# Reading a nanobody interface on a Leptospira response regulator

A tyrosine on a β-strand is the landmark of this site, offering both an aromatic ring to lean on and a backbone to pair with. It belongs to our target, a putative response regulator from Leptospira.

Target sequence: MTKKNILIVEDEPFLGLNIKQKIESFGFHVIAVVPSGDEAFQIVSEKVPDLILMDINLEGSLDGIETAESLREQFSVPVLFLTGFLDETSKQRINQNSSYAYLMKPFSTDQLKEAVTGFMV

Starting nanobody: QVQLVESGGGLVQAGGSLRLSCAASGFTGNFRVSGWYRQAPGKQRELVAAIFLEGRTNYGDSVKGRFTISRGNAKNTVYLQMNSLSVEDTAVYYCARIADGNLNFGDPDVYDYWGQGTQVTVSS

Here is the predicted structure of the unmutated complex.
């Protein structure tokens, strides 16, 4: 059986590493943890993952939703957004694409496992 | 408006089986998550099973291997097949659904719609 490949986009390095460790404990492979949309685009261009875990509130030129929308122009990859807050405009943007979903912070390790496993199986 | 109606509950002997159904009406989109919760007297509601729009499933630990959630798209209906029932499965079973992309499906507070529940009683 081939492990599913996951890309993590998170600009807080400690949080990104923490998520990576949890995802790997669920039996998935994390191909990278990157801090920005530009770096996410580089990774996806080299190897399309089975799922992107994307923090919506990325610092820099693009937020997480903008990053996912830019990626969709060239790649077909589902995105699970991780966020502490989500306004109605952002909810509507996410809900217009059935390959997008979101998980509200704070979440437990079990909640993350349920969301990722359900979304990928 | 949106109504979820459960059916198929009742009295069954331990070791037996039941199949619950949940029909939805009044909704013009797709439910992202459809789930079954249960609540025994004096206990909090707990997730039994969930099915995502694309068919992925999740189960509570106490029902894995015995219960199966499935969906019949033609009637906007979700089923729960319950096998090898025991007295500990006695509860009111609720159908619940999430209409948006929120995947916190283990948290009952995120579900947009709930049915009124159907009683399942397992006799020893």
């Amino acid at each position: 059986m081939t492990k599913k490949n996951i890309l993590i986009v998170e600009d807080e390095p400690f949080l990104g590493l923490n998520i990576k460790q949890k995802i790997e404990s669920f039996g998935f492979h994390v191909i990278a943890v990157v801090p920005s949309g530009d770096e996410a685009f580089q990774i996806v261009s080299e190897k399309v993952p089975d799922l992107i875990l994307m923090d919506i509130n990325l610092e820099g030129s693009l937020d997480g939703i903008e990053t996912a929308e830019s990626l969709r122009e060239q790649f077909s990859v589902p995105v699970l957004f991780l966020t502490g807050f989500l306004d109605e405009t952002s909810k509507q943007r996410i809900n217009q694409n059935s390959s997008y979903a979101y998980l509200m912070k704070p979440f437990s390790t079990d909640q993350l496992k349920e969301a990722v496993t359900g979304f990928m199986v | 408006q949106v109504q979820l109606v459960e059916s198929g509950g009742g009295l069954v002997q331990a070791g037996g089986s039941l199949r619950l159904s949940c029909a939805a009406s009044g909704f013009t989109g797709n439910f992202r998550v459809s789930g079954w919760y249960r609540q025994a007297p004096g206990k909090q509601r707990e997730l039994v099973a969930a099915i995502f729009l694309e068919g992925r499933t999740n189960y509570g630990d106490s029902v894995k291997g015995r219960f199966t959630i499935s969906r019949g798209n033609a009637k906007n209906t979700v089923y729960l097949q319950m096998n090898s029932l025991s007295v500990e499965d006695t509860a009111v079973y609720y159908c619940a659904r999430i209409a948006d992309g929120n995947l916190n499906f283990g948290d009952p507070d995120v579900y947009d719609y709930w049915g009124q529940g159907t009683q399942v009683t397992v006799s020893s």

All structures and binding outcomes here are computed predictions, and none is measured. Residues are numbered sequentially along each chain, without an antibody numbering scheme.

That tyrosine is target Y102. The binder's CDR3 loop runs beside it, CDR1 reaches the backbone just before it, and CDR2 faces the helix carrying target E114. Each design mutates the best design so far and is compared with it.

## 1. R32H/N104S

May I ask whether R32H/N104S is bad news for binding?

Result: Yes, predicted binding falls, and we keep the starting design. Binder R32 in CDR1 normally hydrogen-bonds to the backbone of target S98 and Y100. In CDR3, N104 rests against target L103 and M104, bonding to the latter's backbone. The double mutant cannot be placed reliably, and we cannot apportion the blame.

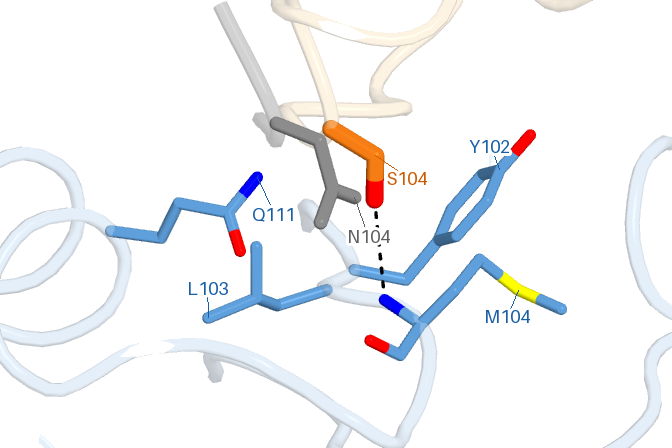
N104S near target Y102, L103, M104 and Q111, with the old side chain gray, the new one orange and target residues blue. In every panel, a dashed line is a polar contact in that particular model; some don't hold up in repeat predictions, and the text doesn't count them.

## 2. E54G/N58Y

Can we order E54G/N58Y without worrying about losing binding?

Result: Yes, binding is expected to improve, and both CDR2 mutations carry forward. Binder N58 only grazes target E114, whereas Y58 packs against it. Position 54 trades a faint touch on target F119 for one on V121, and binder R32 gains a hydrogen bond to the target N97 backbone. The broad tyrosine ring plausibly helps, though neither mutation is tested alone.

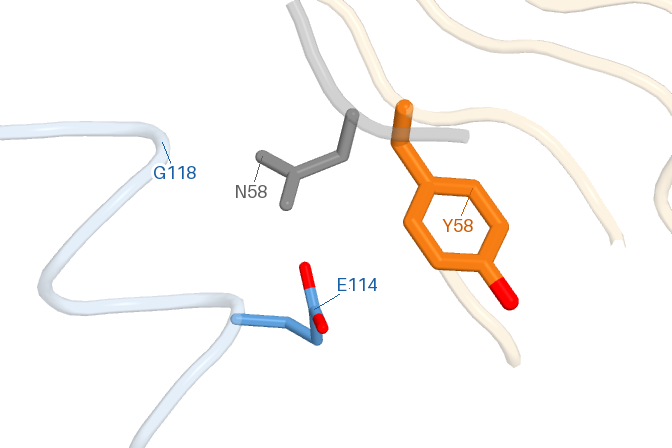
N58Y beside target E114 and G118.

## 3. Y58R/D100G

After Y58R/D100G, does binding go down?

Result: Yes, the prediction drops steeply. Binder position 58 exchanges packing on target E114 for a hydrogen bond to T117. In CDR3, D100 loses its hydrogen bond and packing with target Y102, leaving a glycine that just brushes N95. Binder R32 gains a bond to the target I94 backbone, so new hydrogen bonds evidently do not guarantee a better design.

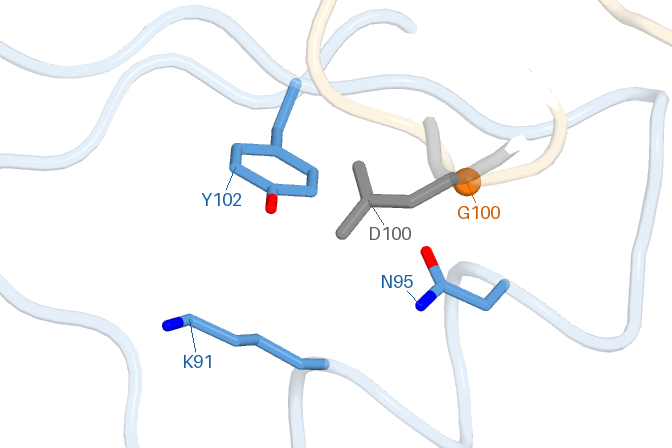
D100G with target K91, N95 and Y102.

## 4. R32S/L103I

Does R32S/L103I sacrifice binding strength?

Result: Yes, a great deal of predicted strength is lost. Binder R32 normally bonds to the backbone of target N97 and Y100. Binder L103 nestles against target A101, A115 and F119 while pairing backbones with Y102. No dependable arrangement emerges for the mutant. Serine's short reach, isoleucine's branching near the backbone, or both could be responsible.

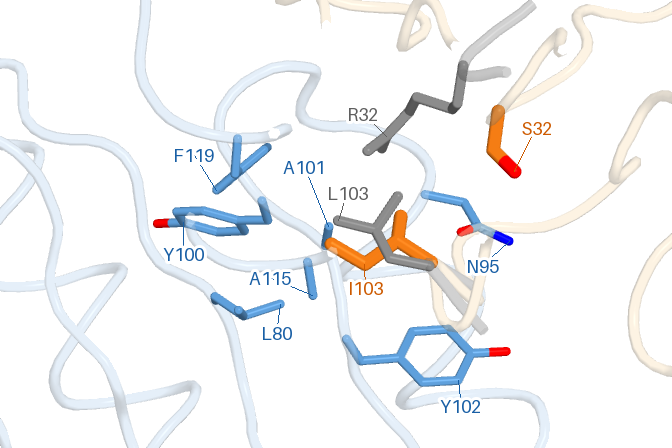
L103I and R32S among target Y100, A101, Y102, A115 and F119.

## 5. D100E

Is D100E bad news for the binder?

Result: Yes, modelled binding is weaker. Binder D100 lies against target Y102 and hydrogen-bonds to it, while E100 leans on target N95 instead. The charge is unchanged, so the extra methylene probably puts the carboxylate in a less useful place.

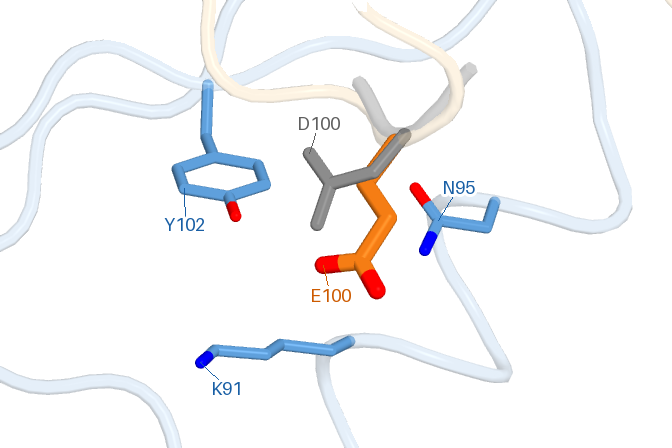
D100E near target K91, N95 and Y102.

## 6. R32K/G101V

Can we make R32K/G101V without fear for binding?

Result: No, binding is predicted to drop sharply. Before mutation, binder R32 holds the backbone of target N97 and Y100, and G101 in CDR3 uses its own backbone to bond with target N95 and Y102. Afterward the binder's placement is uncertain. Lysine lacks arginine's fan of hydrogen-bond donors and valine adds bulk, but this pair cannot separate those effects.

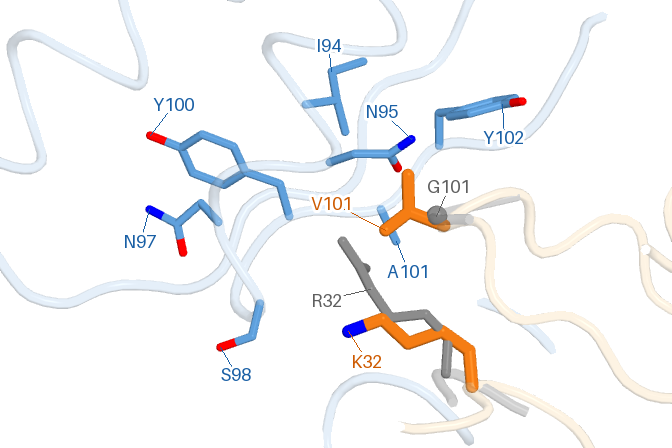
G101V and R32K with target N95, N97, S98, Y100 and Y102.

## 7. P108E

Once P108E is made, does binding decline?

Result: No, computed binding stays about level, and the mutation is not kept. Neither proline nor glutamate at this CDR3 position makes lasting contact with the target, which may explain why such different chemistry matters so little.

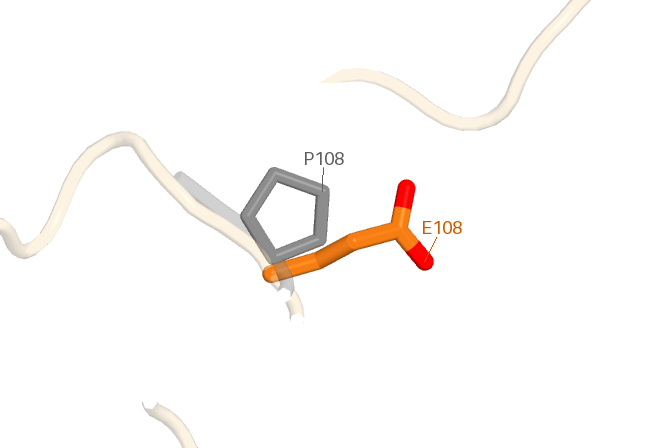
P108E, with no target residue close enough to be drawn.

## 8. F105D

Does F105D cost binding strength?

Result: Yes, the predicted cost is large. The ring of binder F105 in CDR3 lies against target E114, and with aspartate there is no convincing complex. A likely reading is that the mutation removes a packing surface while bringing a negative charge toward another.

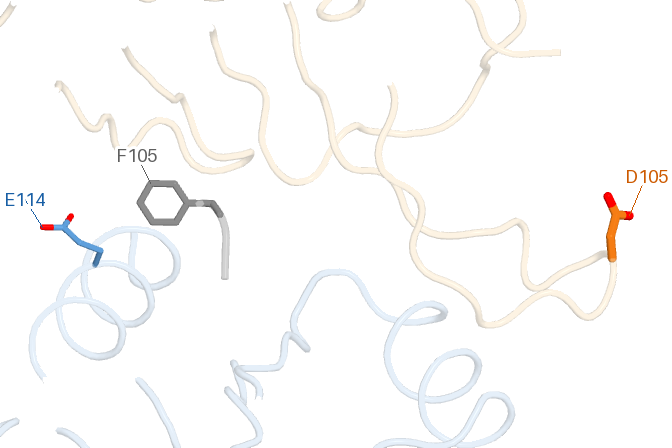
F105D beside target E114, with the variant laid onto the earlier design's pose.

## 9. N102W/L103M

Would you say N102W/L103M is bad news for binding?

Result: Yes, the prediction is much worse. Binder N102 sits against target Y102, and its CDR3 neighbor L103 covers the hydrophobic patch of target A101, A115 and F119. The mutant's position cannot be trusted. Tryptophan may be too bulky or methionine too flexible, and we cannot tell which matters here.

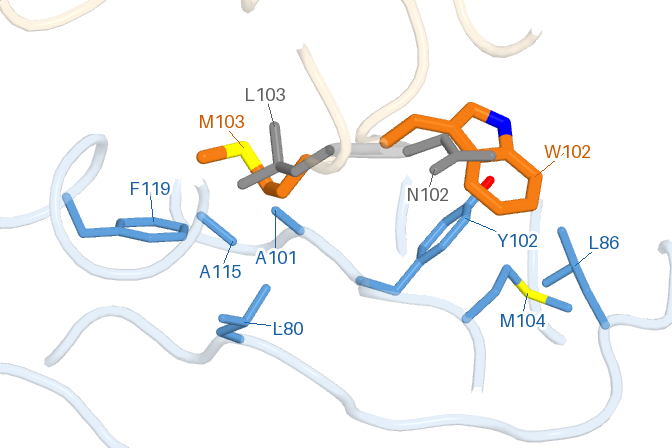
L103M and N102W among target A101, Y102, M104, A115 and F119.

## 10. R32L

Can we order R32L and expect to keep our binding?

Result: No, modelled binding falls heavily. Binder R32 touches target S98 and bonds to the backbone of N97 and Y100, while the leucine variant finds no reliable fit. Leucine's side chain cannot donate hydrogen bonds, so this single mutation suggests that polar reach matters here.

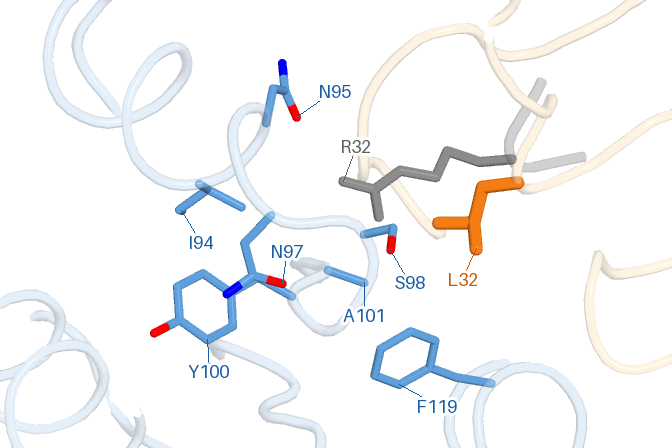
R32L facing target N97, S98 and Y100.

## 11. Y58N/N104L

With Y58N/N104L, does binding go down?

Result: Yes, far down in the prediction. Binder Y58 gives up the ring that meets target E114, and N104 gives up the amide suited to bonding with the target M104 backbone. The resulting complex is too uncertain to read, and either loss could contribute.

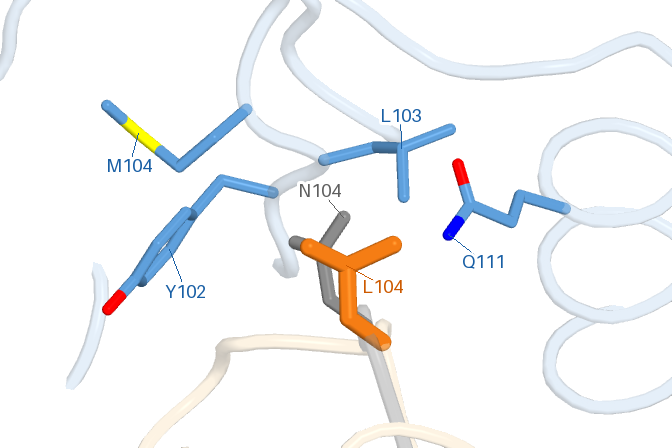
N104L near target Y102, L103, M104 and Q111.

## 12. N104Y

Is binding strength sacrificed by N104Y?

Result: Yes, computed strength falls greatly. Binder N104 fits against target L103 and bonds to the M104 backbone, but the tyrosine variant has no clear seat. Tyrosine can form hydrogen bonds too, so the size and geometry of asparagine probably count.

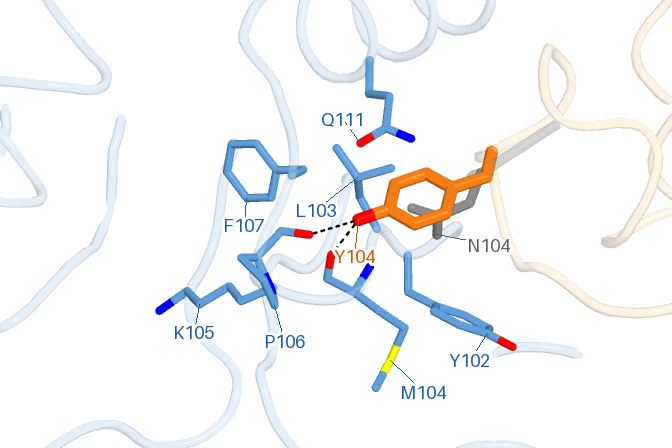
N104Y with target L103, M104, P106, F107 and Q111.

## 13. G101V

May I ask if G101V spells bad news for binding?

Result: Yes, predicted binding is far weaker. The backbone of binder G101 bonds to target N95 and pairs with Y102, and with valine the docking becomes doubtful. Glycine presumably permits a close approach or a backbone shape that valine resists. This mutation alone could account for the drop in design 6, leaving lysine's effect there unknown.

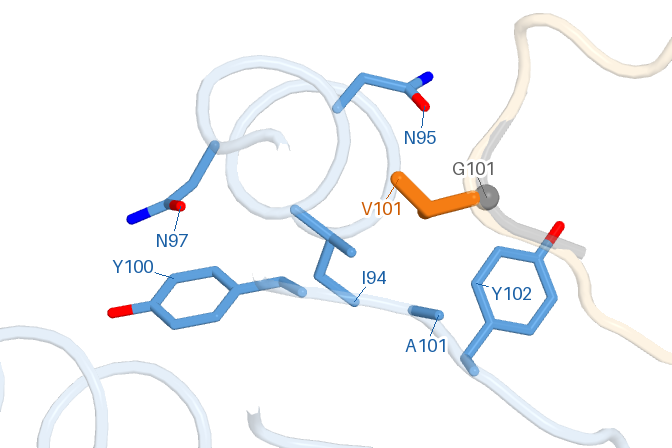
G101V beside target N95, Y100, A101 and Y102.

## 14. G106T

Can we introduce G106T without worrying about binding?

Result: Yes, binding is predicted to improve, and T106 joins the best design so far. Binder G106 in CDR3 has no consistent partner, whereas threonine lightly touches target Q111. So faint a contact hardly explains the gain, though threonine may also steady the loop.

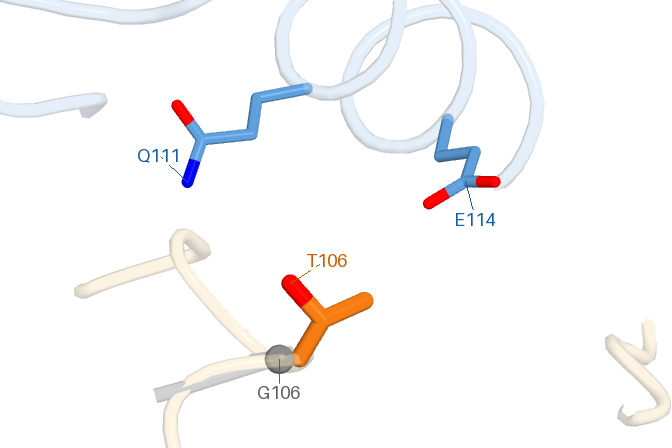
G106T near target Q111 and E114.

## 15. N102V

After N102V, does binding weaken?

Result: Yes, modelled binding weakens severely. Binder N102 rests on target Y102, and the valine variant cannot be positioned with confidence. Hydrophobicity alone seems insufficient beside this tyrosine. Asparagine's shape or polarity may support the loop, but the contacts do not settle it.

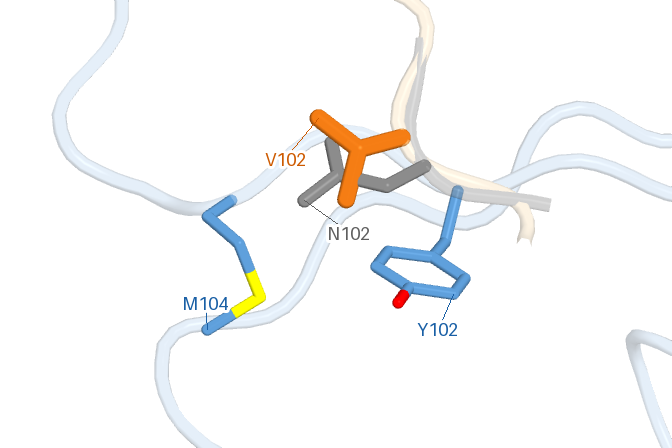
N102V with target Y102 and M104.

## 16. R56N

Does R56N give up binding strength?

Result: No, predicted strength improves greatly, and N56 carries forward. In CDR2, binder R56 lies across target T117 and G118. Asparagine keeps the T117 contact and hydrogen-bonds to both the backbone and side chain of target E114, suggesting that a short amide suits this helix.

The surroundings shift too. Binder F52 moves from target G118 to E114, and binder Y58 reaches target D110. Binder D100 now packs against target N95 and loses its hydrogen bonds to N95 and Y102, so those bonds appear dispensable here.

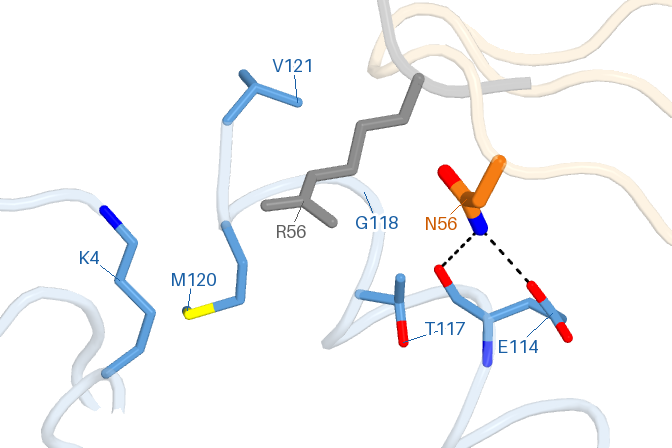
R56N beside target E114, T117 and G118.

## 17. Y58D/F105Q

Is Y58D/F105Q bad news for binding?

Result: Yes, the computed loss is large. Binder Y58 normally covers target D110 and E114, while binder F105 meets target Q111 and E114. Without these rings, no credible binding mode appears. Lost packing and an aspartate near acidic residues are both plausible causes.

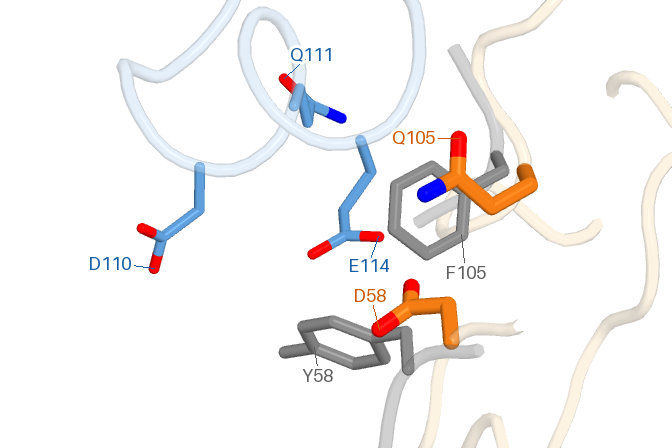
Y58D and F105Q around target D110, Q111 and E114.

## 18. F52W/D100E

Can we order F52W/D100E without risking binding?

Result: No, binding is expected to fall a long way. Binder F52 contacts target E114, and W52 adds G118. Binder E100 keeps the packing on target N95 and adds a hydrogen bond, but binder N104 loses its bond to target Q111. These contacts do not readily explain so large a drop, and although D100E is unfavorable in design 5, F52W is never tested alone.

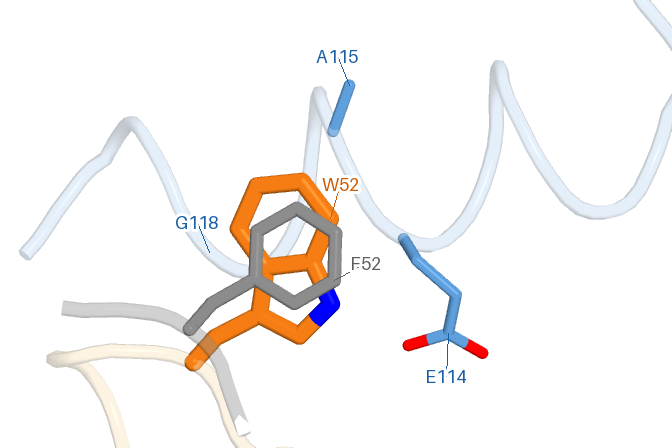
F52W with target E114, A115 and G118.

## What does this target want from a binder?

The best design overall comes from design 16 and carries E54G/R56N/N58Y/G106T. Its predicted binding is far better than the start's, and its interface is modelled with confidence.

Final sequence: QVQLVESGGGLVQAGGSLRLSCAASGFTGNFRVSGWYRQAPGKQRELVAAIFLGGNTYYGDSVKGRFTISRGNAKNTVYLQMNSLSVEDTAVYYCARIADGNLNFTDPDVYDYWGQGTQVTVSS

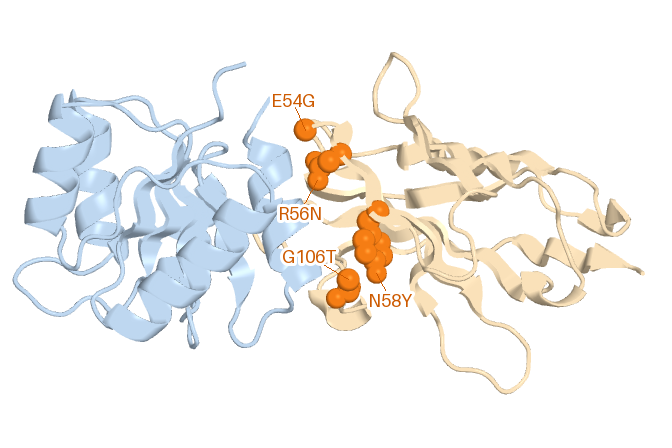
The whole final complex, with the target pale blue, the binder pale orange and side chains that differ from the start as orange spheres.

Along the target's Y102 strand, the predictions favor a closely paired CDR3. Single mutations support glycine at binder 101, compact asparagines at 102 and 104, and aspartate over glutamate at 100. Binder L103 supplies hydrophobic contact with target A101 and A115, though it is only changed alongside other residues. In CDR1, the long hydrogen-bond donor R32 reaches the target Y100 backbone.

On the helix, the predictions favor surrounding target E114 with aromatic rings at binder 52, 58 and 105 and a short amide at 56, with the clearest evidence for N56 and F105. Threonine is favored over glycine at binder 106, where it hydrogen-bonds to target Q111 in the final complex.

They argue against valine at binder 101 or 102, a bulky ring at 104, leucine at 32, and an acid in place of the ring at 105.